# Side-chain chemistry at an antibody interface with an XRE family regulator

The site considered here, on a bacterial XRE family transcriptional regulator, poses a problem of mixed chemistry. Its loops and helices display aromatic and aliphatic side chains among acidic groups and exposed backbone, so a binder must cover nonpolar surface while compensating polar groups for the water they lose.

Target sequence: MIIGYSEDDIPFQSRITYPMIRWIRLSKNLTQEQFGQACRIDQSVLTRIETGEIDLSLNYESRILKGCKRLNISDHTIQSIKELVQQTGE

Starting antibody Fv: VH: QVQLVQSGAEVKKPGASVKVSCKASGYSLIHQKVNWMRQAPGQGLEWMGWINPYNGLITYADKFQGRVTFTLDTSISTAYMELSRLRSDDTAVYYCARGDPSSSYGFLVYWGQGTLVTVSS VL: DVVMTQSPLSLPVTLGQPASISCRSSQSLLEGDIDNNFHWYLQKPGQSPQLLIYLVSYRASGVPDRFSGSGSGTDFTLKISRVEAEDVGVYYCMQDLHSRRTFGQGTKLEIK

Backbone model:
Amino acid sequence: MIIGYSEDDIPFQSRITYPMIRWIRLSKNLTQEQFGQACRIDQSVLTRIETGEIDLSLNYESRILKGCKRLNISDHTIQSIKELVQQTGE
Amino acid sequence: QVQLVQSGAEVKKPGASVKVSCKASGYSLIHQKVNWMRQAPGQGLEWMGWINPYNGLITYADKFQGRVTFTLDTSISTAYMELSRLRSDDTAVYYCARGDPSSSYGFLVYWGQGTLVTVSS
Amino acid sequence: DVVMTQSPLSLPVTLGQPASISCRSSQSLLEGDIDNNFHWYLQKPGQSPQLLIYLVSYRASGVPDRFSGSGSGTDFTLKISRVEAEDVGVYYCMQDLHSRRTFGQGTKLEIK
């Protein structure tokens, strides 16, 4: 776990935010369809999550994290992308 | 740390429009949607919709579709809600609210102080 | 839209006694096997609403452990183990399934 939470705070912070998803999948040079297959998410739903049209729920976050494991995208890579998105998106 | 500061109270006549502002101060929450709610006197909270400052996407609640417009001025970290063709039953306190930038979930952490809009003839 | 129905709408309570508020949704808030689209807010007199419980059962920062949330699917409950004077206000449930939001009617908690 990259972020240490007390029981009272978990899961206040998410591992992934919607602006990160594009950069996560491009880290492996994947299309939305290819990344969706790894995450077990329909491509049309993934597109809406990426744009923020649909909230990135705990369920979809879990599926994306599992897809990242299948694609050998490390927790370190995910955290680095989170930090970069927070810097550029602000 | 983060504050949402709304514009002051308004008194309007039926048929007019009102524009309420919501300014973020402290750290920018550019990734978080600005949600708008209202609360008529003695009544509960009613969601009006959201605007996403990151990409400008908007969702309006069905009840307000066609009468409400959300806009942004990102240079001053301010969102606006404009409600047109006002009726007396639009009298309410209007709130903006946002989530936390560290979270993707839909719960609303930061709330503005509210803006009373009174519509009377 | 998903309709959220709270019960009771008025809740007078003696200080130190427990309180319980129910909220029912018109459709399941489960996403997969995960309940994550349901939250509680408290609006104290003269204040804006504040987040109380998020994702069904997690207390927001600064919320005492006498508050607990539970539920699944369509039925959700907020409990206060021992009501204190600072707990007075209106409690709202909210769902955010499919990125749209609806609130329950509110439950006004008062000290009798």

Binder residues carry the prefix H: or L: for the heavy or light chain, and target residues have none. Numbering is sequential along each chain. All structures and binding outcomes described here are computed, and none comes from an experiment.

In the starting model, CDR-H3 lies against F12 to S14 and L56 to E61, while CDR-H1 and CDR-H2 meet Y18, P19 and the stretch from T51 to D55. The light chain reaches I10 to F12 and I54 to Y60. Each step modifies the current lead, initially this starting design, and is judged against it.

## Step 1: L:E31L and L:S99D

These substitutions in CDR-L1 and CDR-L3 give a predicted loss and are dropped. L:E31 hydrogen-bonds to S57 and rests against N59 and Y60, whereas leucine keeps only the Y60 contact. L:S99 contacts I54 and bonds to the D55 backbone, but aspartate merely grazes E53, perhaps repelled by this acidic stretch. Several CDR-H3 hydrogen bonds also disappear, and neither substitution can be blamed alone.

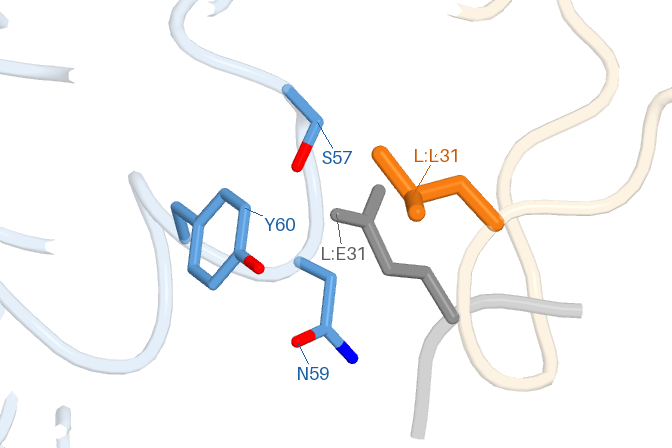
L:E31L beside S57, N59 and Y60, with the old side chain in gray, the new one in orange and target residues in blue. Here and below, any dashes link polar atoms that lie close in one sampled model; a bond that most other predictions lack is treated as absent in the text.

## Step 2: H:S102Y and H:S104W

With two aromatics replacing serines in CDR-H3, predicted affinity is far lower, and the current lead stands. Both serines use their backbones to bond to S14, and H:S104 also bonds to the L56 backbone. The variant cannot be placed reliably on the target, so the idea that these two rings together crowd the loop remains a conjecture.

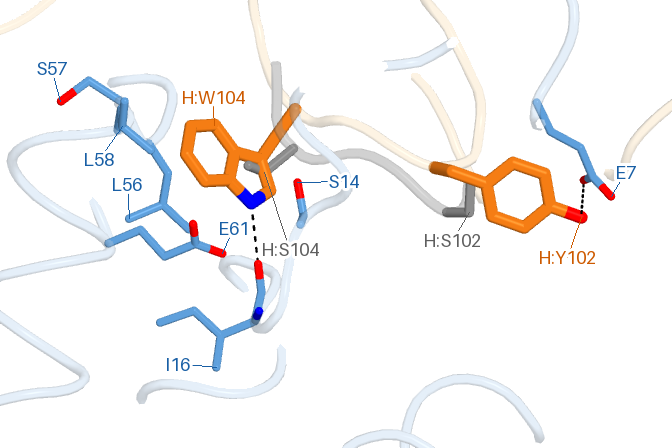
H:S102Y and H:S104W with E7, S14, I16, L56, S57, L58 and E61.

## Step 3: H:S103T

Threonine at this CDR-H3 position is computed to be unfavorable and is not kept. The serine hydrogen-bonds to the F12 backbone, while threonine loses that bond and only brushes S14 and T17. Both have a hydroxyl, so the branch at threonine's β-carbon may be what spoils the geometry.

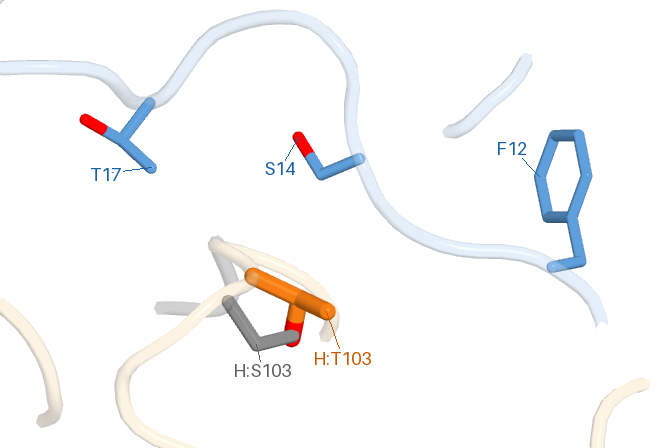
H:S103T near F12, S14 and T17.

## Step 4: H:N52Y and H:S104F

This pair leaves predicted affinity about the same and is not adopted. In CDR-H2, H:Y52 trades a hydrogen bond to Y18 for packing against Y18, T51 and G52. H:F104 gives up the bond to the L56 backbone, but its own backbone bonds to S14 and Y18, and its packing extends from L56 to S14, Y18, S57 and E61. A ring can therefore fit here, although opposing effects of the two substitutions could be cancelling.

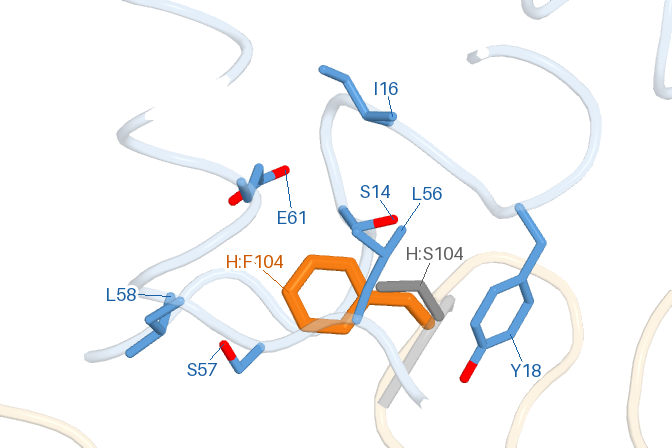
H:S104F among S14, I16, Y18, L56, S57, L58 and E61.

## Step 5: L:D35S and L:Y58N

Together these substitutions are predicted to boost binding, and the variant becomes the current lead. In CDR-L1, neither L:D35 nor its replacement holds a lasting target contact, though removing a negative charge may help near an acidic surface. In CDR-L2, L:N58 retains the tyrosine's contact with I10 but releases P11, and the framework residue L:Y54 gains a bond to the I10 backbone. The contacts do not reveal which substitution matters.

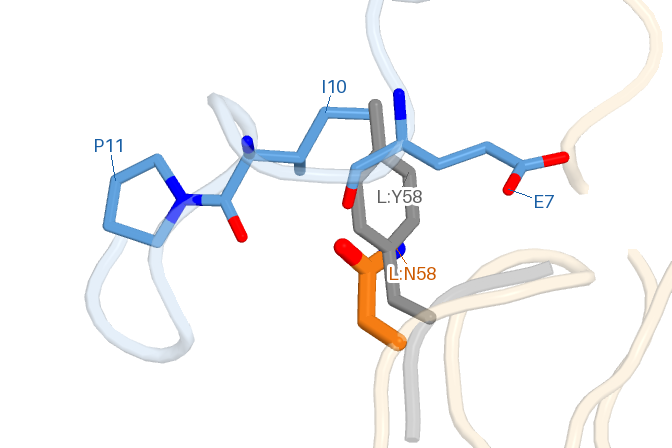
L:Y58N beside E7, I10 and P11.

## Step 6: H:H31Y and H:N52L

A predicted gain follows these changes in CDR-H1 and CDR-H2, and both are carried forward. H:Y31 keeps the histidine's packing against P19 and G89 and loses its bond to the G89 backbone, but engages Y18 through packing and a backbone hydrogen bond. H:L52 replaces the asparagine's bonds to Y18 and the T51 backbone with nonpolar contact against Y18 and G52. Better coverage of Y18 is a plausible explanation for the pair's effect.

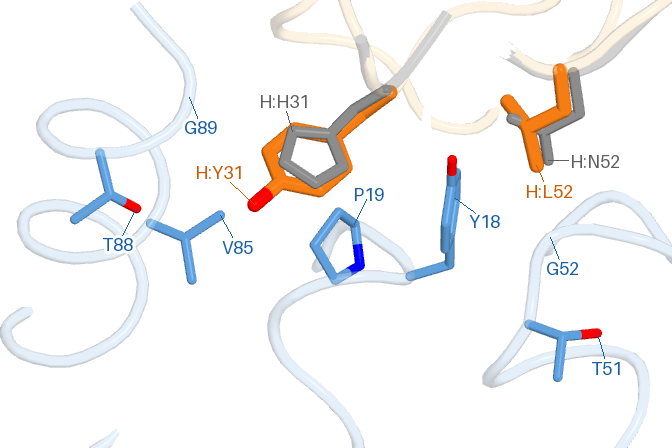
H:H31Y and H:N52L with Y18, P19, T51, G52, V85, T88 and G89.

## Step 7: H:Y27M and H:L52V

The computed effect of this pair is neutral, so the current lead is retained. In these models, neither tyrosine nor methionine at H:27, in CDR-H1, touches the target consistently. H:V52 meets Y18 and G52 as leucine does, suggesting that a smaller aliphatic group can serve the same role.

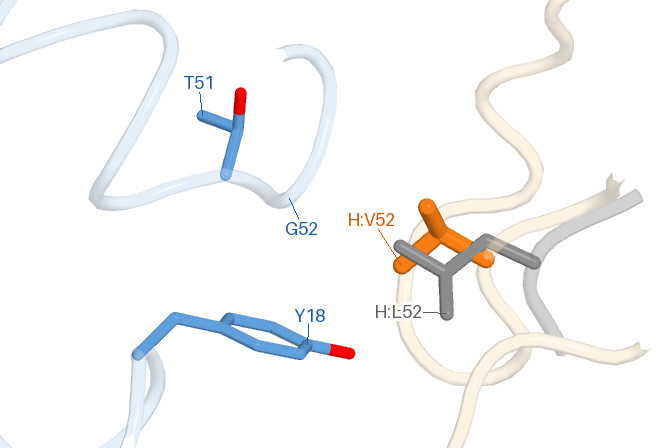
H:L52V next to Y18, T51 and G52.

## Step 8: H:Y54D

Predicted affinity is higher with aspartate at this CDR-H2 position, and the substitution joins the current lead. The tyrosine only lies against Y18, whereas aspartate preserves contact and adds a hydrogen bond to it. A carboxylate is a good acceptor for a phenolic hydroxyl, which probably outweighs the bonds lost between H:Y31 and Y18 and between H:K33 and the E53 backbone.

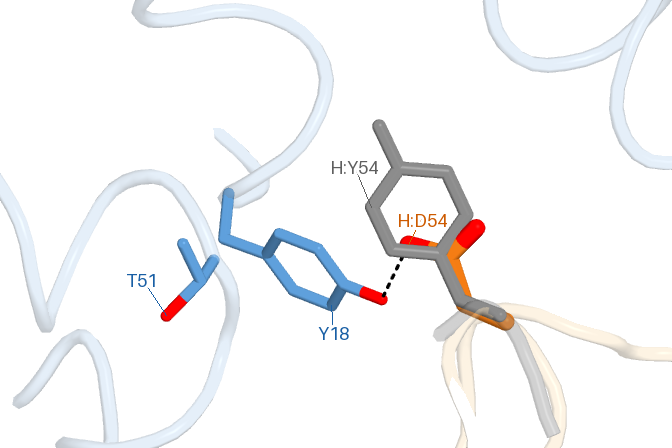
H:Y54D beside Y18 and T51.

## Step 9: H:Y31F

Removing this hydroxyl makes no appreciable difference to predicted binding, and tyrosine stays. Both rings cover Y18, P19, V85 and G89, so the hydroxyl appears dispensable on this largely nonpolar patch.

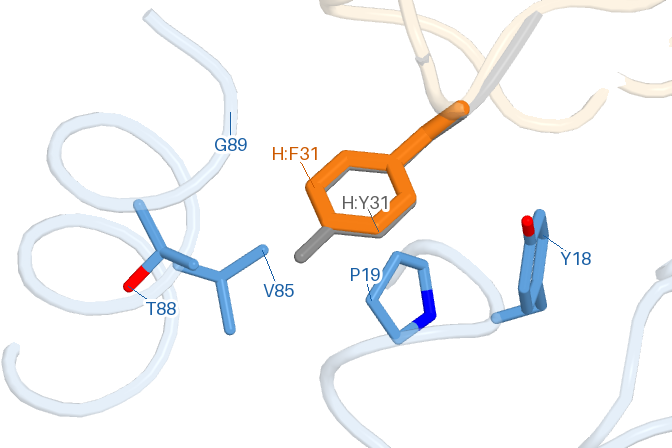
H:Y31F with Y18, P19, V85, T88 and G89.

## Step 10: H:S102R and H:S103N

These CDR-H3 substitutions bring neither a predicted gain nor a loss and are set aside. H:R102 preserves the Q13 contact and backbone pairing with S14, loses a bond to K82, and reaches Y5, E7 and F12. H:N103 maintains the bond to the F12 backbone. The binder shifts, however, and H:S104 exchanges its bonds to S14 and L56 for one to Y18, which may offset the arginine's added contacts.

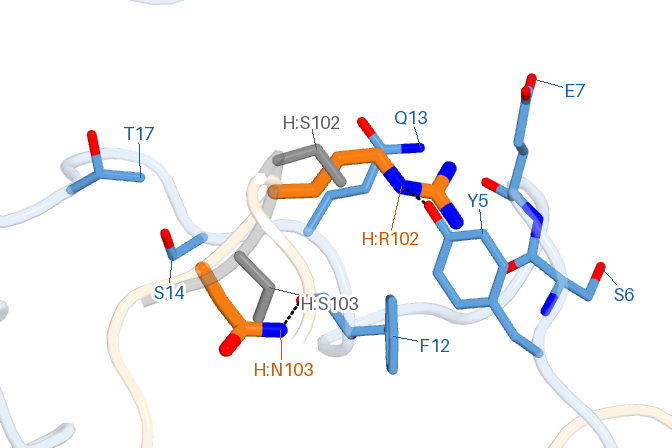
H:S102R and H:S103N among Y5, S6, E7, F12, Q13, S14 and T17.

## Step 11: H:Y31G and H:Y105N

Replacing both tyrosines is predicted to diminish binding sharply, and the variant is discarded. Glycine abandons P19, V85 and G89 and scarcely reaches Y18. In CDR-H3, H:Y105 lies against S14, S57, L58 and E61 and hydrogen-bonds to E61, while asparagine contacts F12 instead as the binder moves. Uncovering two patches at once probably explains the large loss, but their shares are unresolved.

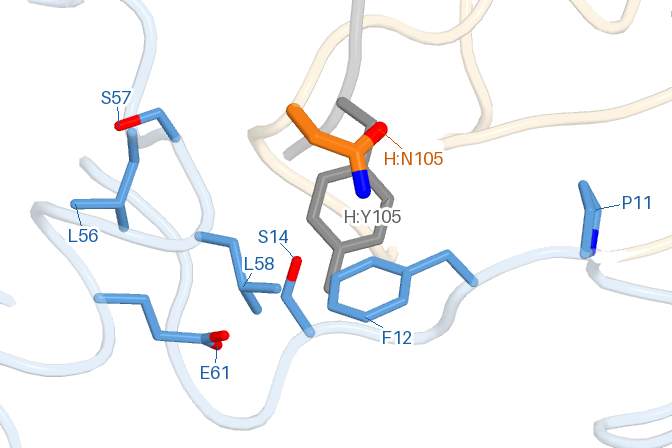
H:Y105N with P11, F12, S14, L56, S57, L58 and E61.

## Step 12: H:Y31H

Restoring the starting histidine leaves predicted affinity essentially level, and the current lead keeps tyrosine. Histidine still covers Y18 and P19 but no longer reaches V85 or G89, so those latter contacts seem to add little.

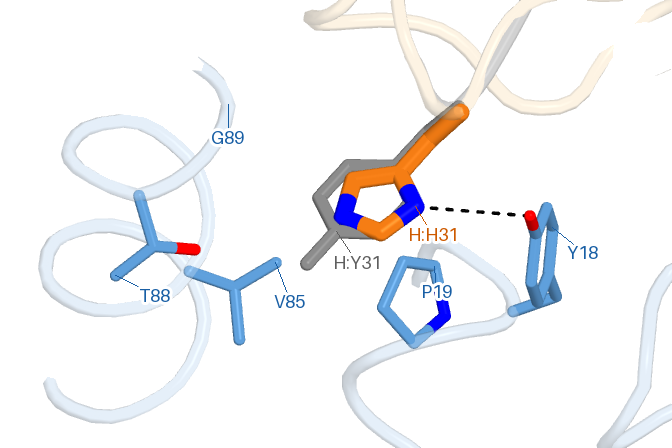
H:Y31H near Y18, P19, V85, T88 and G89.

## Step 13: H:L52N

The return to asparagine is computed to be strongly unfavorable, so leucine remains. Asparagine recovers its hydrogen bonds to Y18 and the T51 backbone, but the leucine's packing against Y18 and G52 is gone, and H:Y31 also loses its packing against Y18. The bonds presumably fail to repay the lost packing and the cost of desolvating an amide. Together with step 12, this points to leucine as the main source of the predicted gain in step 6.

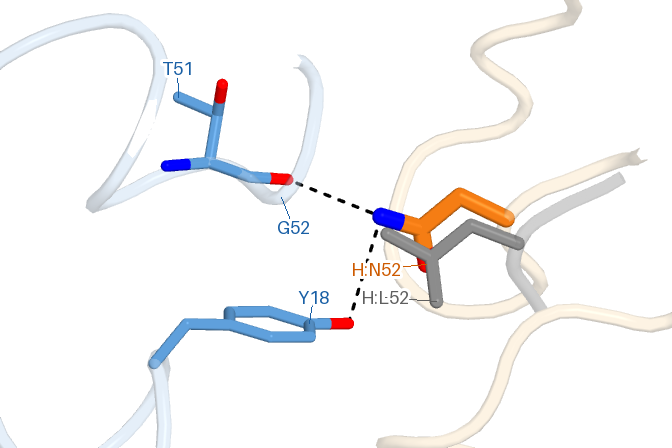
H:L52N beside Y18, T51 and G52.

## Step 14: H:L52V and H:D54L

Predicted affinity is lower for this CDR-H2 pair, which is not kept. Valine again holds the contacts with Y18 and G52, but H:L54 cannot form the aspartate's hydrogen bond and only skims Y18. Because valine is tolerated in step 7, the missing carboxylate is the likelier cause, although the backgrounds differ.

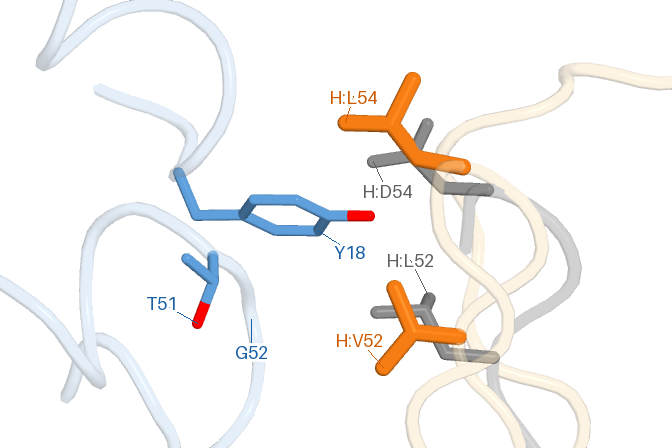
H:L52V and H:D54L with Y18, T51 and G52.

## Step 15: H:S103N and L:G32E

This combination has little net effect on predicted binding and does not displace the current lead. H:N103 bonds to the F12 backbone as serine does. In CDR-L1, where glycine hardly meets N59, glutamate rests against it and forms a salt bridge with R63. Any benefit may be offset at H:S104, which, as in step 10, loses its bonds to S14 and L56 and engages Y18.

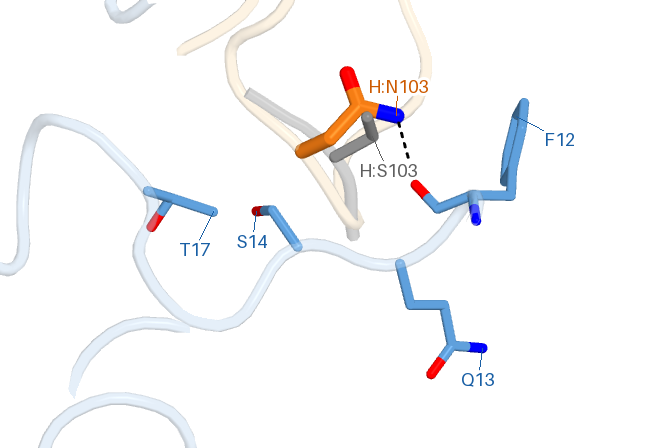
H:S103N near F12, Q13, S14 and T17.

## The design with L:D35S, L:Y58N, H:H31Y, H:N52L and H:Y54D

The best design overall is the one reached in step 8, which also carries the substitutions of steps 5 and 6. Its predicted affinity is far higher than that of the starting Fv, and its interface is modelled with confidence.

Final sequence: VH: QVQLVQSGAEVKKPGASVKVSCKASGYSLIYQKVNWMRQAPGQGLEWMGWILPDNGLITYADKFQGRVTFTLDTSISTAYMELSRLRSDDTAVYYCARGDPSSSYGFLVYWGQGTLVTVSS VL: DVVMTQSPLSLPVTLGQPASISCRSSQSLLEGDISNNFHWYLQKPGQSPQLLIYLVSNRASGVPDRFSGSGSGTDFTLKISRVEAEDVGVYYCMQDLHSRRTFGQGTKLEIK

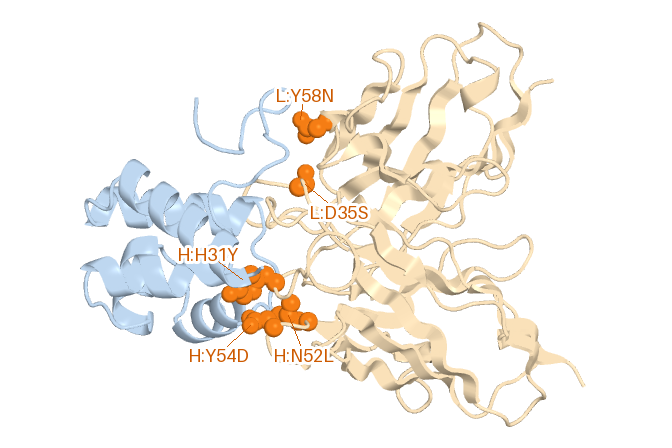
The whole final complex, with the target in pale blue, the binder in pale orange and side chains that differ from the start as orange spheres.

## What the target asks of a binder

The predictions most clearly favor meeting both chemistries of Y18, with an aliphatic side chain at H:52 for packing and aspartate at H:54 for hydrogen bonding. Leucine is the best-supported choice at H:52, and valine appears tolerated. At H:31, tyrosine, phenylalanine and histidine serve about equally over Y18 and P19.

In CDR-H3, the favored designs pair the backbone of H:102 with S14, bond to the F12 backbone through serine or asparagine at H:103, and keep H:Y105 against L58 and E61. In the light chain, they combine L:S35 with L:N58 and retain the hydrogen-bonding L:E31 and L:S99. H:F107, H:V109 and L:Y54 surround F12, and H:K33 and L:R101 form salt bridges with D55, although no substitution tests these roles.

The predictions argue against asparagine at H:52 and threonine at H:103. They also disfavor four pairs: H:S102Y with H:S104W, H:Y31G with H:Y105N, H:L52V with H:D54L, and L:E31L with L:S99D. Extra contacts do not reliably raise predicted affinity, and the clearest advantage comes from matching each side chain to the polar or nonpolar group it faces.